The target is the PDZ domain of human amyloid-beta A4 precursor protein-binding family A member 1.

Target sequence: TVLIRRPDLRYQLGFSVQNGIICSLMRGGIAERGGVRVGHRIIEINGQSVVATPHEKIVHILSNAVGEIHMKTMPA

Starting antibody Fv, with each chain numbered sequentially: VH: QVQLQQSGDDLVKPGASVKLSCKASGYTFTFYAMDWIKQRPGQGLEWIGRIVPDKGLTYYNEIFKGKATLTVDISSSTAYIQLSSLSSEDSAVYFCARFELLNLQLDYWGQGTSVTVSS VL: DIQMTQSPASLSASVGETVTITCRTSGDIEDALAWYQQKQGKSPQLLVYNANNLADGVPSRFSGSGSVTQYTLKISSLQPEDFGNYYCQHNSPSTGTFGGGTKVEIK

Predicted starting complex, target first:
């Protein structure tokens, strides 16, 4: 389980996603501090499953997320 | 599948204004931002600004404040740039490009619109 | 206000050679750097995002690396279709800045 605190939309989340998998992570960013790890698959965001969610929509959900962002991830 | 179709080239007189369009298809328009980029002949790329359609937010490069105005029409999935008080320095190719807000990159680009300012 | 310095401004190389292009930034950009290729008369195309991630469909001979204020694009085994202009770019959610560009010519 990962917790990211994003104060507002001007802050970079600090990670990238490709095909549901975290593919890069900015050092020292809020995602790294929240426990995000490269190579893990995102399975849930703020209580909603994203296992069957298209890439475009996962990106949209994450892009608009602020405050406390709870994610569940697993090693791919 | 993702396409950004830009309006045709323009020849305009100094002092006039021009409005260029960028029609998006093949994706959900409100899920991405749209950037505009200027390239003068033989020169590099210059970022003009960004518009986030679903939030109505616009961000500009300071040197283009007062020169460029970015708008969108969500119902037609079209982004616009208006360039005012045109001079020869505005003669350039103008690109629209889709900005992916999570990965912070311009993943699809339009074909460009050439604006020529001549007397 | 991040300033971007891209070098070299131009280079010539033979097919099969490895070339490296550098982008230096005025402050720590936390790997928020993309690389684009623009062939003569065409629109730019994304090659690399977040410093080291290849975009879909980009050949594996392209790679990005670097951190903090210095980033590189490497083209291994240069091919005829690789000549053109290359640009780095730093983005935040509200800003964007391009490097000055590098022209890669085939010897």
């Amino acid at each position: 389980t990962v917790l990211i605190r994003r104060p507002d939309l001007r802050y970079q989340l600090g990670f990238s996603v490709q095909n549901g998998i975290i593919c890069s992570l900015m050092r020292g960013g809020i995602a790294e501090r929240g426990g995000v790890r490269v190579g893990h698959r995102i399975i849930e965001i703020n209580g909603q499953s994203v296992v069957a969610t298209p890439h475009e929509k996962i990106v949209h959900i994450l892009s608009n997320a602020v405050g406390e962002i709870h994610m569940k991830t697993m090693p791919a | 599948q993702v396409q950004l179709q830009q309006s045709g080239d323009d020849l305009v007189k100094p002092g006039a204004s021009v409005k260029l369009s960028c029609k998006a298809s093949g994706y959900t328009f409100t899920f991405y931002a749209m950037d505009w980029i200027k390239q003068r002949p033989g020169q590099g790329l210059e970022w003009i600004g960004r518009i986030v359609p679903d939030k109505g937010l616009t961000y500009y490069n300071e040197i283009f404040k007062g020169k460029a105005t970015l708008t969108v029409d969500i119902s037609s999935s079209t982004a616009y740039i208006q360039l005012s008080s045109l001079s020869s320095e505005d003669s350039a190719v103008y690109f629209c490009a889709r900005f992916e807000l999570l990965n912070l990159q311009l993943d699809y680009w339009g074909q460009g619109t050439s604006v020529t300012v001549s007397s | 206000d991040i300033q971007m310095t891209q070098s070299p401004a131009s280079l010539s190389a033979s097919v099969g050679e490895t070339v490296t292009i550098t982008c230096r930034t005025s402050g720590d950009i936390e790997d928020a750097l993309a690389w684009y290729q623009q062939k003569q008369g065409k629109s730019p195309q994304l090659l690399v995002y977040n410093a080291n991630n290849l975009a879909d469909g980009v050949p594996s001979r392209f790679s990005g690396s670097g951190s903090v204020t210095q980033y590189t694009l490497k083209i291994s085994s240069l091919q005829p279709e690789d000549f053109g202009n290359y640009y780095c770019q730093h983005n935040s959610p509200s800003t964007g800045t391009f490097g000055g560009g590098t022209k890669v010519e085939i010897k």

Every structure and outcome here is a computer prediction, and none has been measured in the lab.

## Variant 1: VH Tyr32, VH Glu100 and VL Asn52

Changing VH tyrosine 32 to asparagine, VH glutamate 100 to tyrosine and VL asparagine 52 to tyrosine gives a variant predicted to bind far more weakly than the starting design, our initial template. Originally, VH Tyr32 rests against target Glu56 and VH Glu100 against target Val59, while VL Asn52 has no stable partner. The variant cannot be placed reliably on the target, so the cause is unclear.

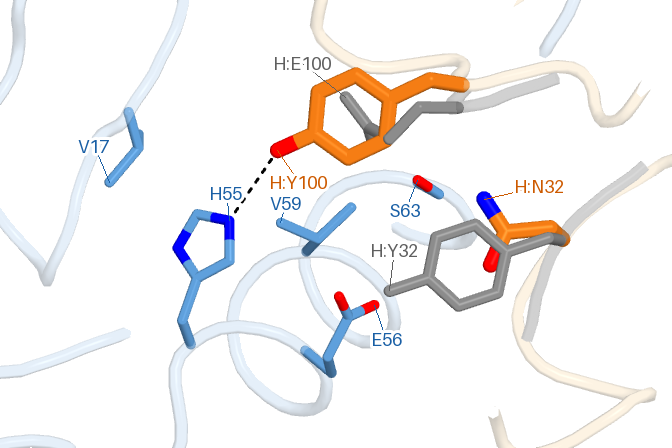
VH glutamate 100 to tyrosine and tyrosine 32 to asparagine, with old side chains gray, new ones orange and target residues, including Glu56 and Val59, blue. These views use one predicted model apiece and draw its polar contacts as dashes; only those that persist from model to model count as bonds in the text.

## Variant 2: VH Tyr32 and Leu102

With VH tyrosine 32 to lysine and VH leucine 102 to proline, the Fv is predicted to bind much more weakly. VH Leu102 normally sits among target Leu13, Val17, Val59 and Leu62, its backbone hydrogen-bonded to Ser63. Proline could distort this part of CDR-H3, but the new complex is uncertain and either change may be responsible.

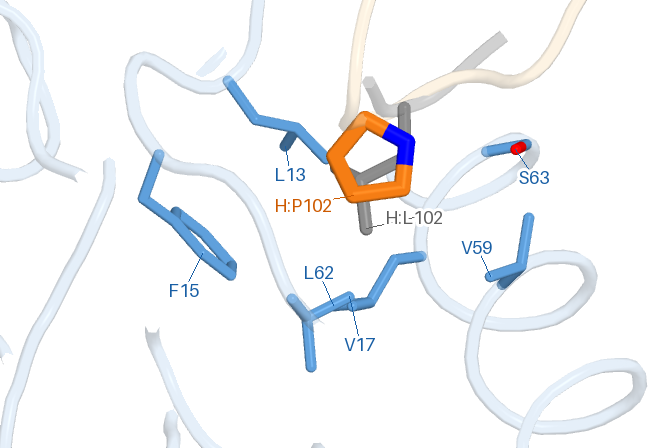
VH leucine 102 to proline among target Leu13, Val17, Val59 and Leu62.

## Variant 3: VH Tyr32

On its own, VH tyrosine 32 to phenylalanine weakens predicted binding. The ring beside target Glu56 loses only its hydroxyl, suggesting that this group helps in the present setting, although no dependable structure shows how.

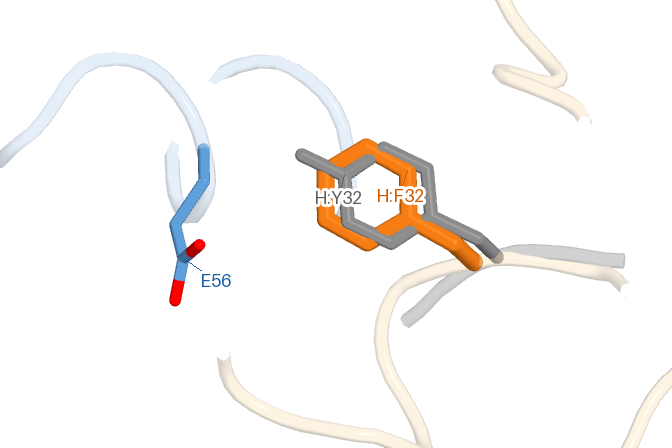
VH tyrosine 32 to phenylalanine beside target Glu56.

## Variant 4: VH Tyr27

VH tyrosine 27 to histidine leaves predicted binding about the same, and the template stays. Either ring only grazes target Glu56, which may explain the indifference. Elsewhere, VH Tyr32 gains a hydrogen bond to Glu56, while those to target Asn64 and Gln18 disappear.

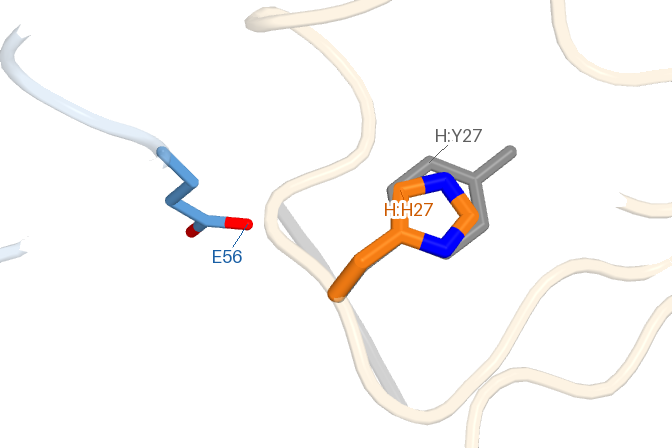
VH tyrosine 27 to histidine near target Glu56.

## Variant 5: VH Leu101 and VL Asn53

Pairing VH leucine 101 to asparagine with VL asparagine 53 to leucine yields an Fv predicted to bind more weakly. In the template, VH Leu101 lies against target Ser63 and VL Asn53 hydrogen-bonds to target Ser24. A leucine side chain cannot make that bond, a plausible cost, though the variant's placement is unresolved.

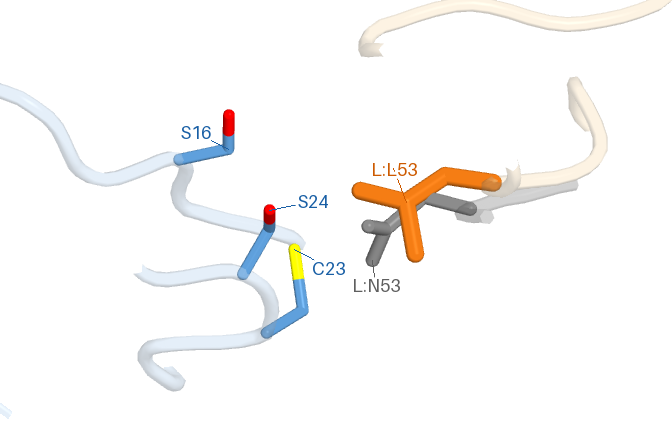
VL asparagine 53 to leucine near target Ser16, Cys23 and Ser24.

## Variant 6: VH Tyr32

After VH tyrosine 32 to histidine, the design is predicted to bind more weakly. With no trustworthy complex, the fate of the target Glu56 contact is unknown. Taken with phenylalanine, this suggests that an aromatic ring alone cannot stand in for the tyrosine.

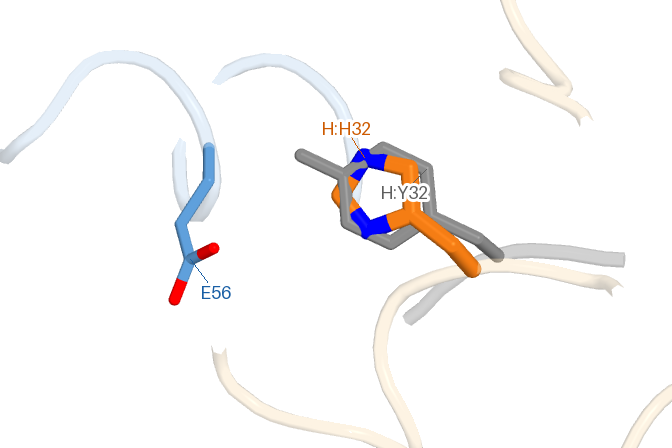
VH tyrosine 32 to histidine beside target Glu56.

## Variant 7: VL Asp31 and Pro93

This variant combines VL aspartate 31 to tryptophan with VL proline 93 to leucine and is predicted to bind more tightly. Where aspartate only brushes target Met26 and Arg27, the broad indole ring settles against both. VL Leu93 meets target Leu9, whereas the proline contacts Arg10. Added nonpolar contact at either site could outweigh a lost hydrogen bond between VL Asp56 and target Gln18. Both changes enter the template.

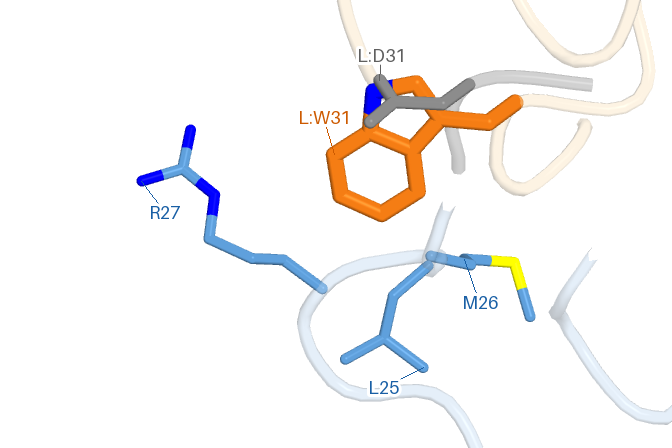
VL aspartate 31 to tryptophan beside target Leu25, Met26 and Arg27.

## Variant 8: VH Phe31, VH Tyr32 and VL Asn50

Together, VH phenylalanine 31 to leucine, VH tyrosine 32 to glutamine and VL asparagine 50 to leucine weaken predicted binding sharply. VH Phe31 spans Glu56, Lys57 and His60 on the target helix, with VH Tyr32 also against Glu56; VL Asn50 makes only glancing contacts. Removing both rings may undermine the hold on the helix, but the new arrangement is too uncertain to tell.

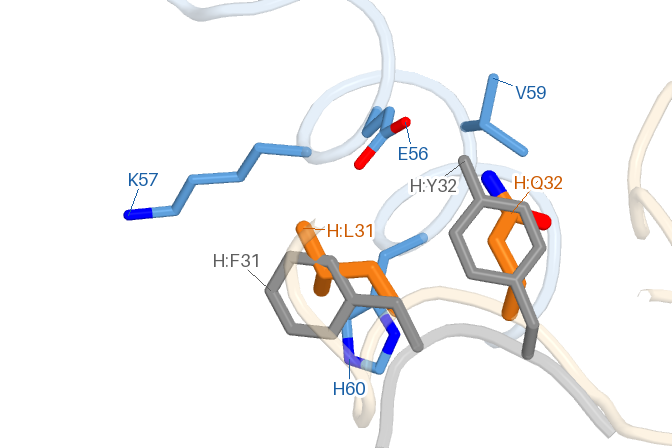
VH phenylalanine 31 to leucine and tyrosine 32 to glutamine near target Glu56, Lys57 and His60.

## Variant 9: VH Leu102

With just VH leucine 102 to valine, the Fv is predicted to bind far more tightly. The template's leucine contacts target Val59 and Leu62; valine keeps both and adds Leu13 and Ser63. New hydrogen bonds link VH Glu100 to target His55 and VL Trp31 to target Gln12. The shorter, beta-branched side chain probably fits this hydrophobic groove better, letting other residues settle. Valine joins the template.

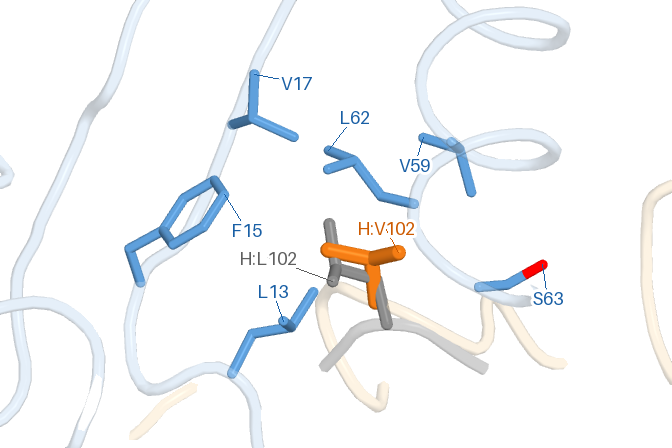
VH leucine 102 to valine among target Leu13, Val59, Leu62 and Ser63.

## Variant 10: VH Val52 and VL Trp31

Changing VH valine 52 to isoleucine and VL tryptophan 31 to aspartate makes predicted binding much weaker. By now, VL Trp31 hydrogen-bonds to target Gln12 and covers Gly14, Phe15, Ser24, Leu25 and Met26. Aspartate trades all this for a salt bridge with target Arg27. Neither residue at VH 52 steadily touches the target, so the missing ring is the likelier cause.

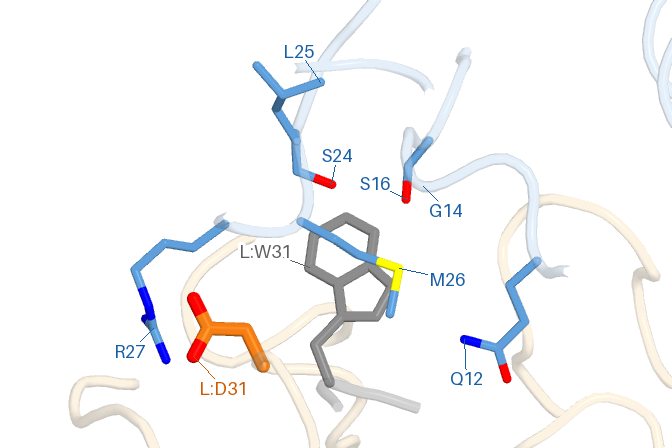
VL tryptophan 31 to aspartate near target Gln12, Met26 and Arg27.

## Variant 11: VH Phe31 and Leu104

An Fv carrying VH phenylalanine 31 to tyrosine and VH leucine 104 to histidine is predicted to bind more tightly and becomes the template. Both positions keep their target partners: Glu56, Lys57 and His60 for VH Tyr31, and Gln12 for VH His104. More polar side chains may suit these polar surroundings, though the direct contacts do not explain the gain. Elsewhere, VH Tyr32 reaches target Val59 and the VL Ile29 backbone bonds to Gln12, while VH Val102 loses target Leu13.

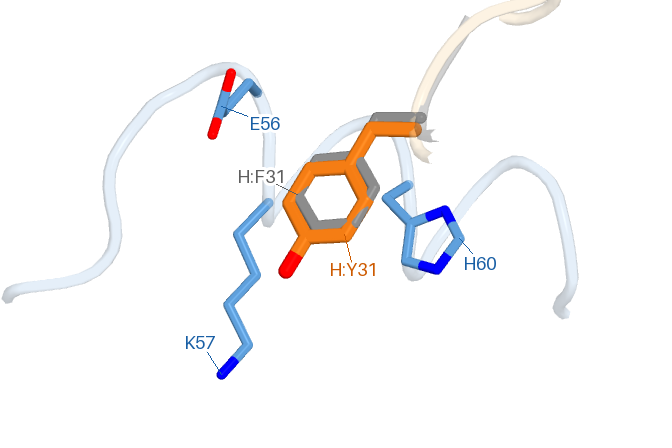
VH phenylalanine 31 to tyrosine against target Glu56, Lys57 and His60.

## Variant 12: VL Trp31 and Leu93

VL tryptophan 31 to threonine plus VL leucine 93 to valine causes a large drop in predicted binding. Threonine holds none of the tryptophan's contacts, and valine only skims target Leu9 and Arg10. Both replacements seem too short to reach across the gap.

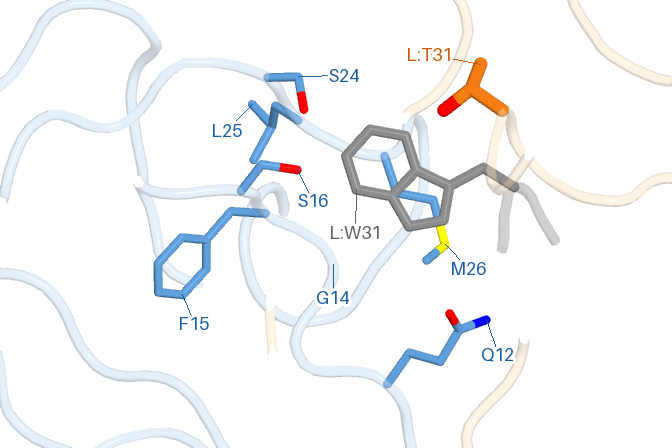
VL tryptophan 31 to threonine near target Gln12, Gly14 and Met26.

## Variant 13: VH Tyr27, Tyr32 and Gln105

Three VH changes, tyrosine 27 to tryptophan, tyrosine 32 to leucine and glutamine 105 to arginine, give a design predicted to bind more tightly. VH Trp27 presses on target Glu56, which the tyrosine hardly reaches, and VH Leu32 preserves contact with Glu56 and Val59. VH Arg105 turns a faint touch on target Gln18 into hydrogen bonds with Gln18 and His55.

Nearby, Glu56 loses its hydrogen bonds to VH Thr28 and gains a salt bridge with VH Arg98. All three changes enter the template, and none can be credited alone, but tyrosine at VH 32 is evidently dispensable in this company.

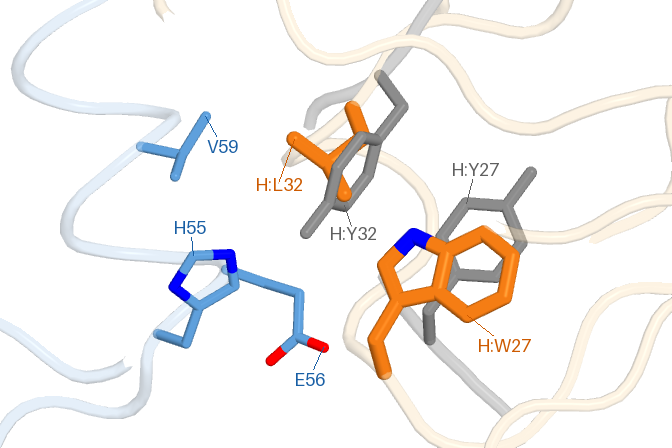
VH tyrosine 32 to leucine and tyrosine 27 to tryptophan near target His55, Glu56 and Val59.

## Variant 14: VH Tyr31 and Arg105

With VH tyrosine 31 to asparagine and VH arginine 105 to alanine, the Fv is predicted to bind far more weakly. Asparagine keeps the tyrosine's partners, but alanine cannot bond to target Gln18 or His55, and the VH Arg98 salt bridge also goes. That points toward the missing arginine, although the smaller surface at VH 31 may matter too.

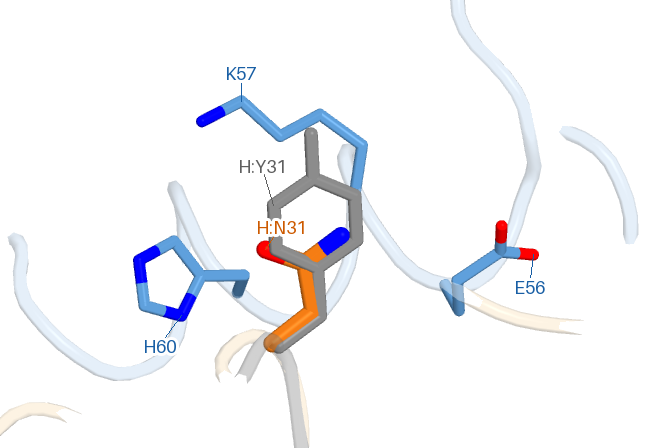
VH tyrosine 31 to asparagine against target Glu56, Lys57 and His60.

## Variant 15: VH Leu32, VL Trp31 and VL Ser92

Combining VH leucine 32 to tyrosine, VL tryptophan 31 to aspartate and VL serine 92 to phenylalanine greatly weakens predicted binding. VH Tyr32 keeps target Glu56 but loses Val59, and VH Trp27 and Arg98 no longer lie against Glu56. VL Asp31 merely brushes target Met26 and Arg27, while VL Phe92 adds only a light touch on Gln12. Losses on both chains probably contribute.

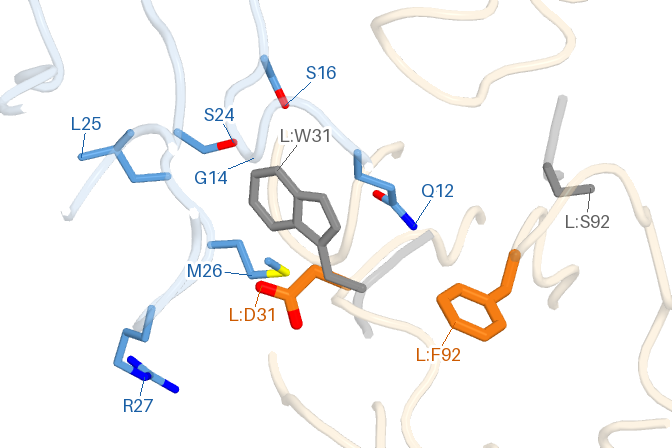
VL tryptophan 31 to aspartate and serine 92 to phenylalanine near target Gln12, Met26 and Arg27.

## Variant 16: VH Asp54, VH Arg105 and VL Trp31

The variant with VH aspartate 54 to leucine, VH arginine 105 to threonine and VL tryptophan 31 to threonine is predicted to bind much more weakly. VH 54 is marginal to the interface either way. The threonines look costlier: VH Thr105 gives up the bonds to target Gln18 and His55, and VL Thr31 retains just a trace of contact with target Met26.

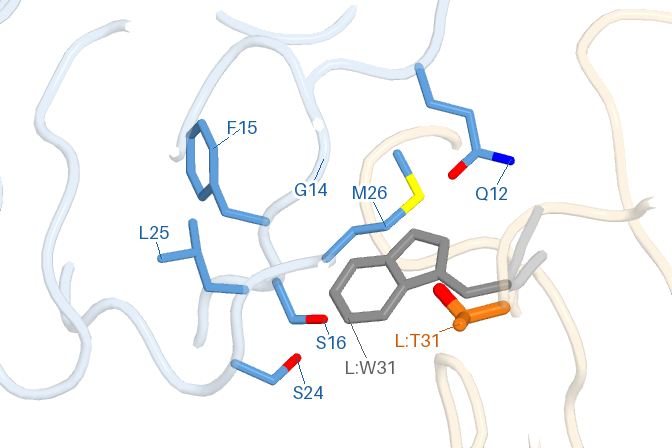
VL tryptophan 31 to threonine beside target Gln12, Ser24 and Met26.

## Variant 17: VH Leu101 and VL Tyr49

VH leucine 101 to aspartate with VL tyrosine 49 to phenylalanine leaves predicted binding essentially unchanged, so neither is kept. Aspartate replaces loose contacts with a salt bridge to target Arg6, while either ring at VL 49 stays peripheral. VH Arg105 loses its bond to target His55, so gains and losses may cancel.

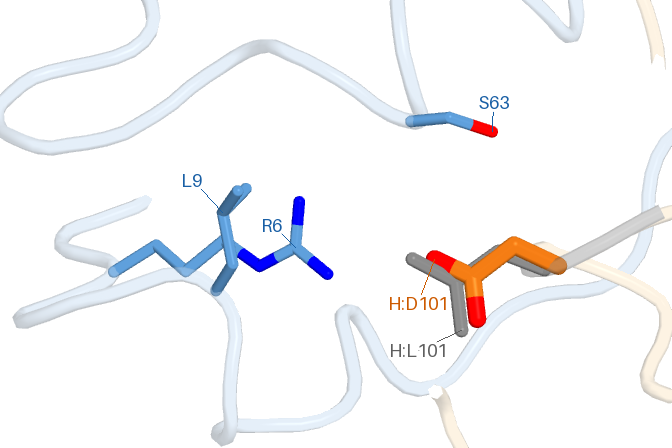
VH leucine 101 to aspartate near target Arg6, Leu9 and Ser63.

## What the predictions favor

The best design is variant 13, predicted to bind far more tightly than the start. It carries VH Trp27, Tyr31, Leu32, Val102, His104 and Arg105, with VL Trp31 and Leu93.

Final sequence: VH: QVQLQQSGDDLVKPGASVKLSCKASGWTFTYLAMDWIKQRPGQGLEWIGRIVPDKGLTYYNEIFKGKATLTVDISSSTAYIQLSSLSSEDSAVYFCARFELVNHRLDYWGQGTSVTVSS VL: DIQMTQSPASLSASVGETVTITCRTSGDIEWALAWYQQKQGKSPQLLVYNANNLADGVPSRFSGSGSVTQYTLKISSLQPEDFGNYYCQHNSLSTGTFGGGTKVEIK

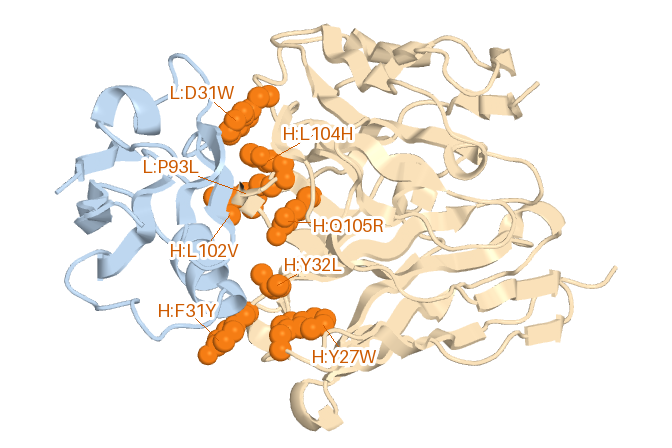
The final complex, with the target pale blue, the binder pale orange and side chains that differ from the start as orange spheres.

The predictions favor a compact hydrophobic side chain at VH 102, facing target Val17 and Val59; valine there is the only gain traced to a single change. They also favor tryptophan at VL 31, bonded to target Gln12 and spread over the patch around Gly14 and Met26, and a long hydrogen-bonding arginine at VH 105 for target Gln18 and His55.

Along the target helix, the preferred combination is aromatic rings at VH 27 and 31 and leucine at VH 32, with VH Arg98 pairing with Glu56. Histidine at VH 104 and leucine at VL 93 cover target Gln12 and Leu9.

The predictions discourage small residues at VL 31 or VH 105, which appear only alongside other changes but always fare poorly as replacements. They also caution against proline at VH 102 and lone swaps of VH Tyr32 to phenylalanine or histidine. Neither variant that adds a salt bridge to target Arg6 or Arg27 improves predicted binding, so such a pairing looks like a poor reason to give up broad, close contact.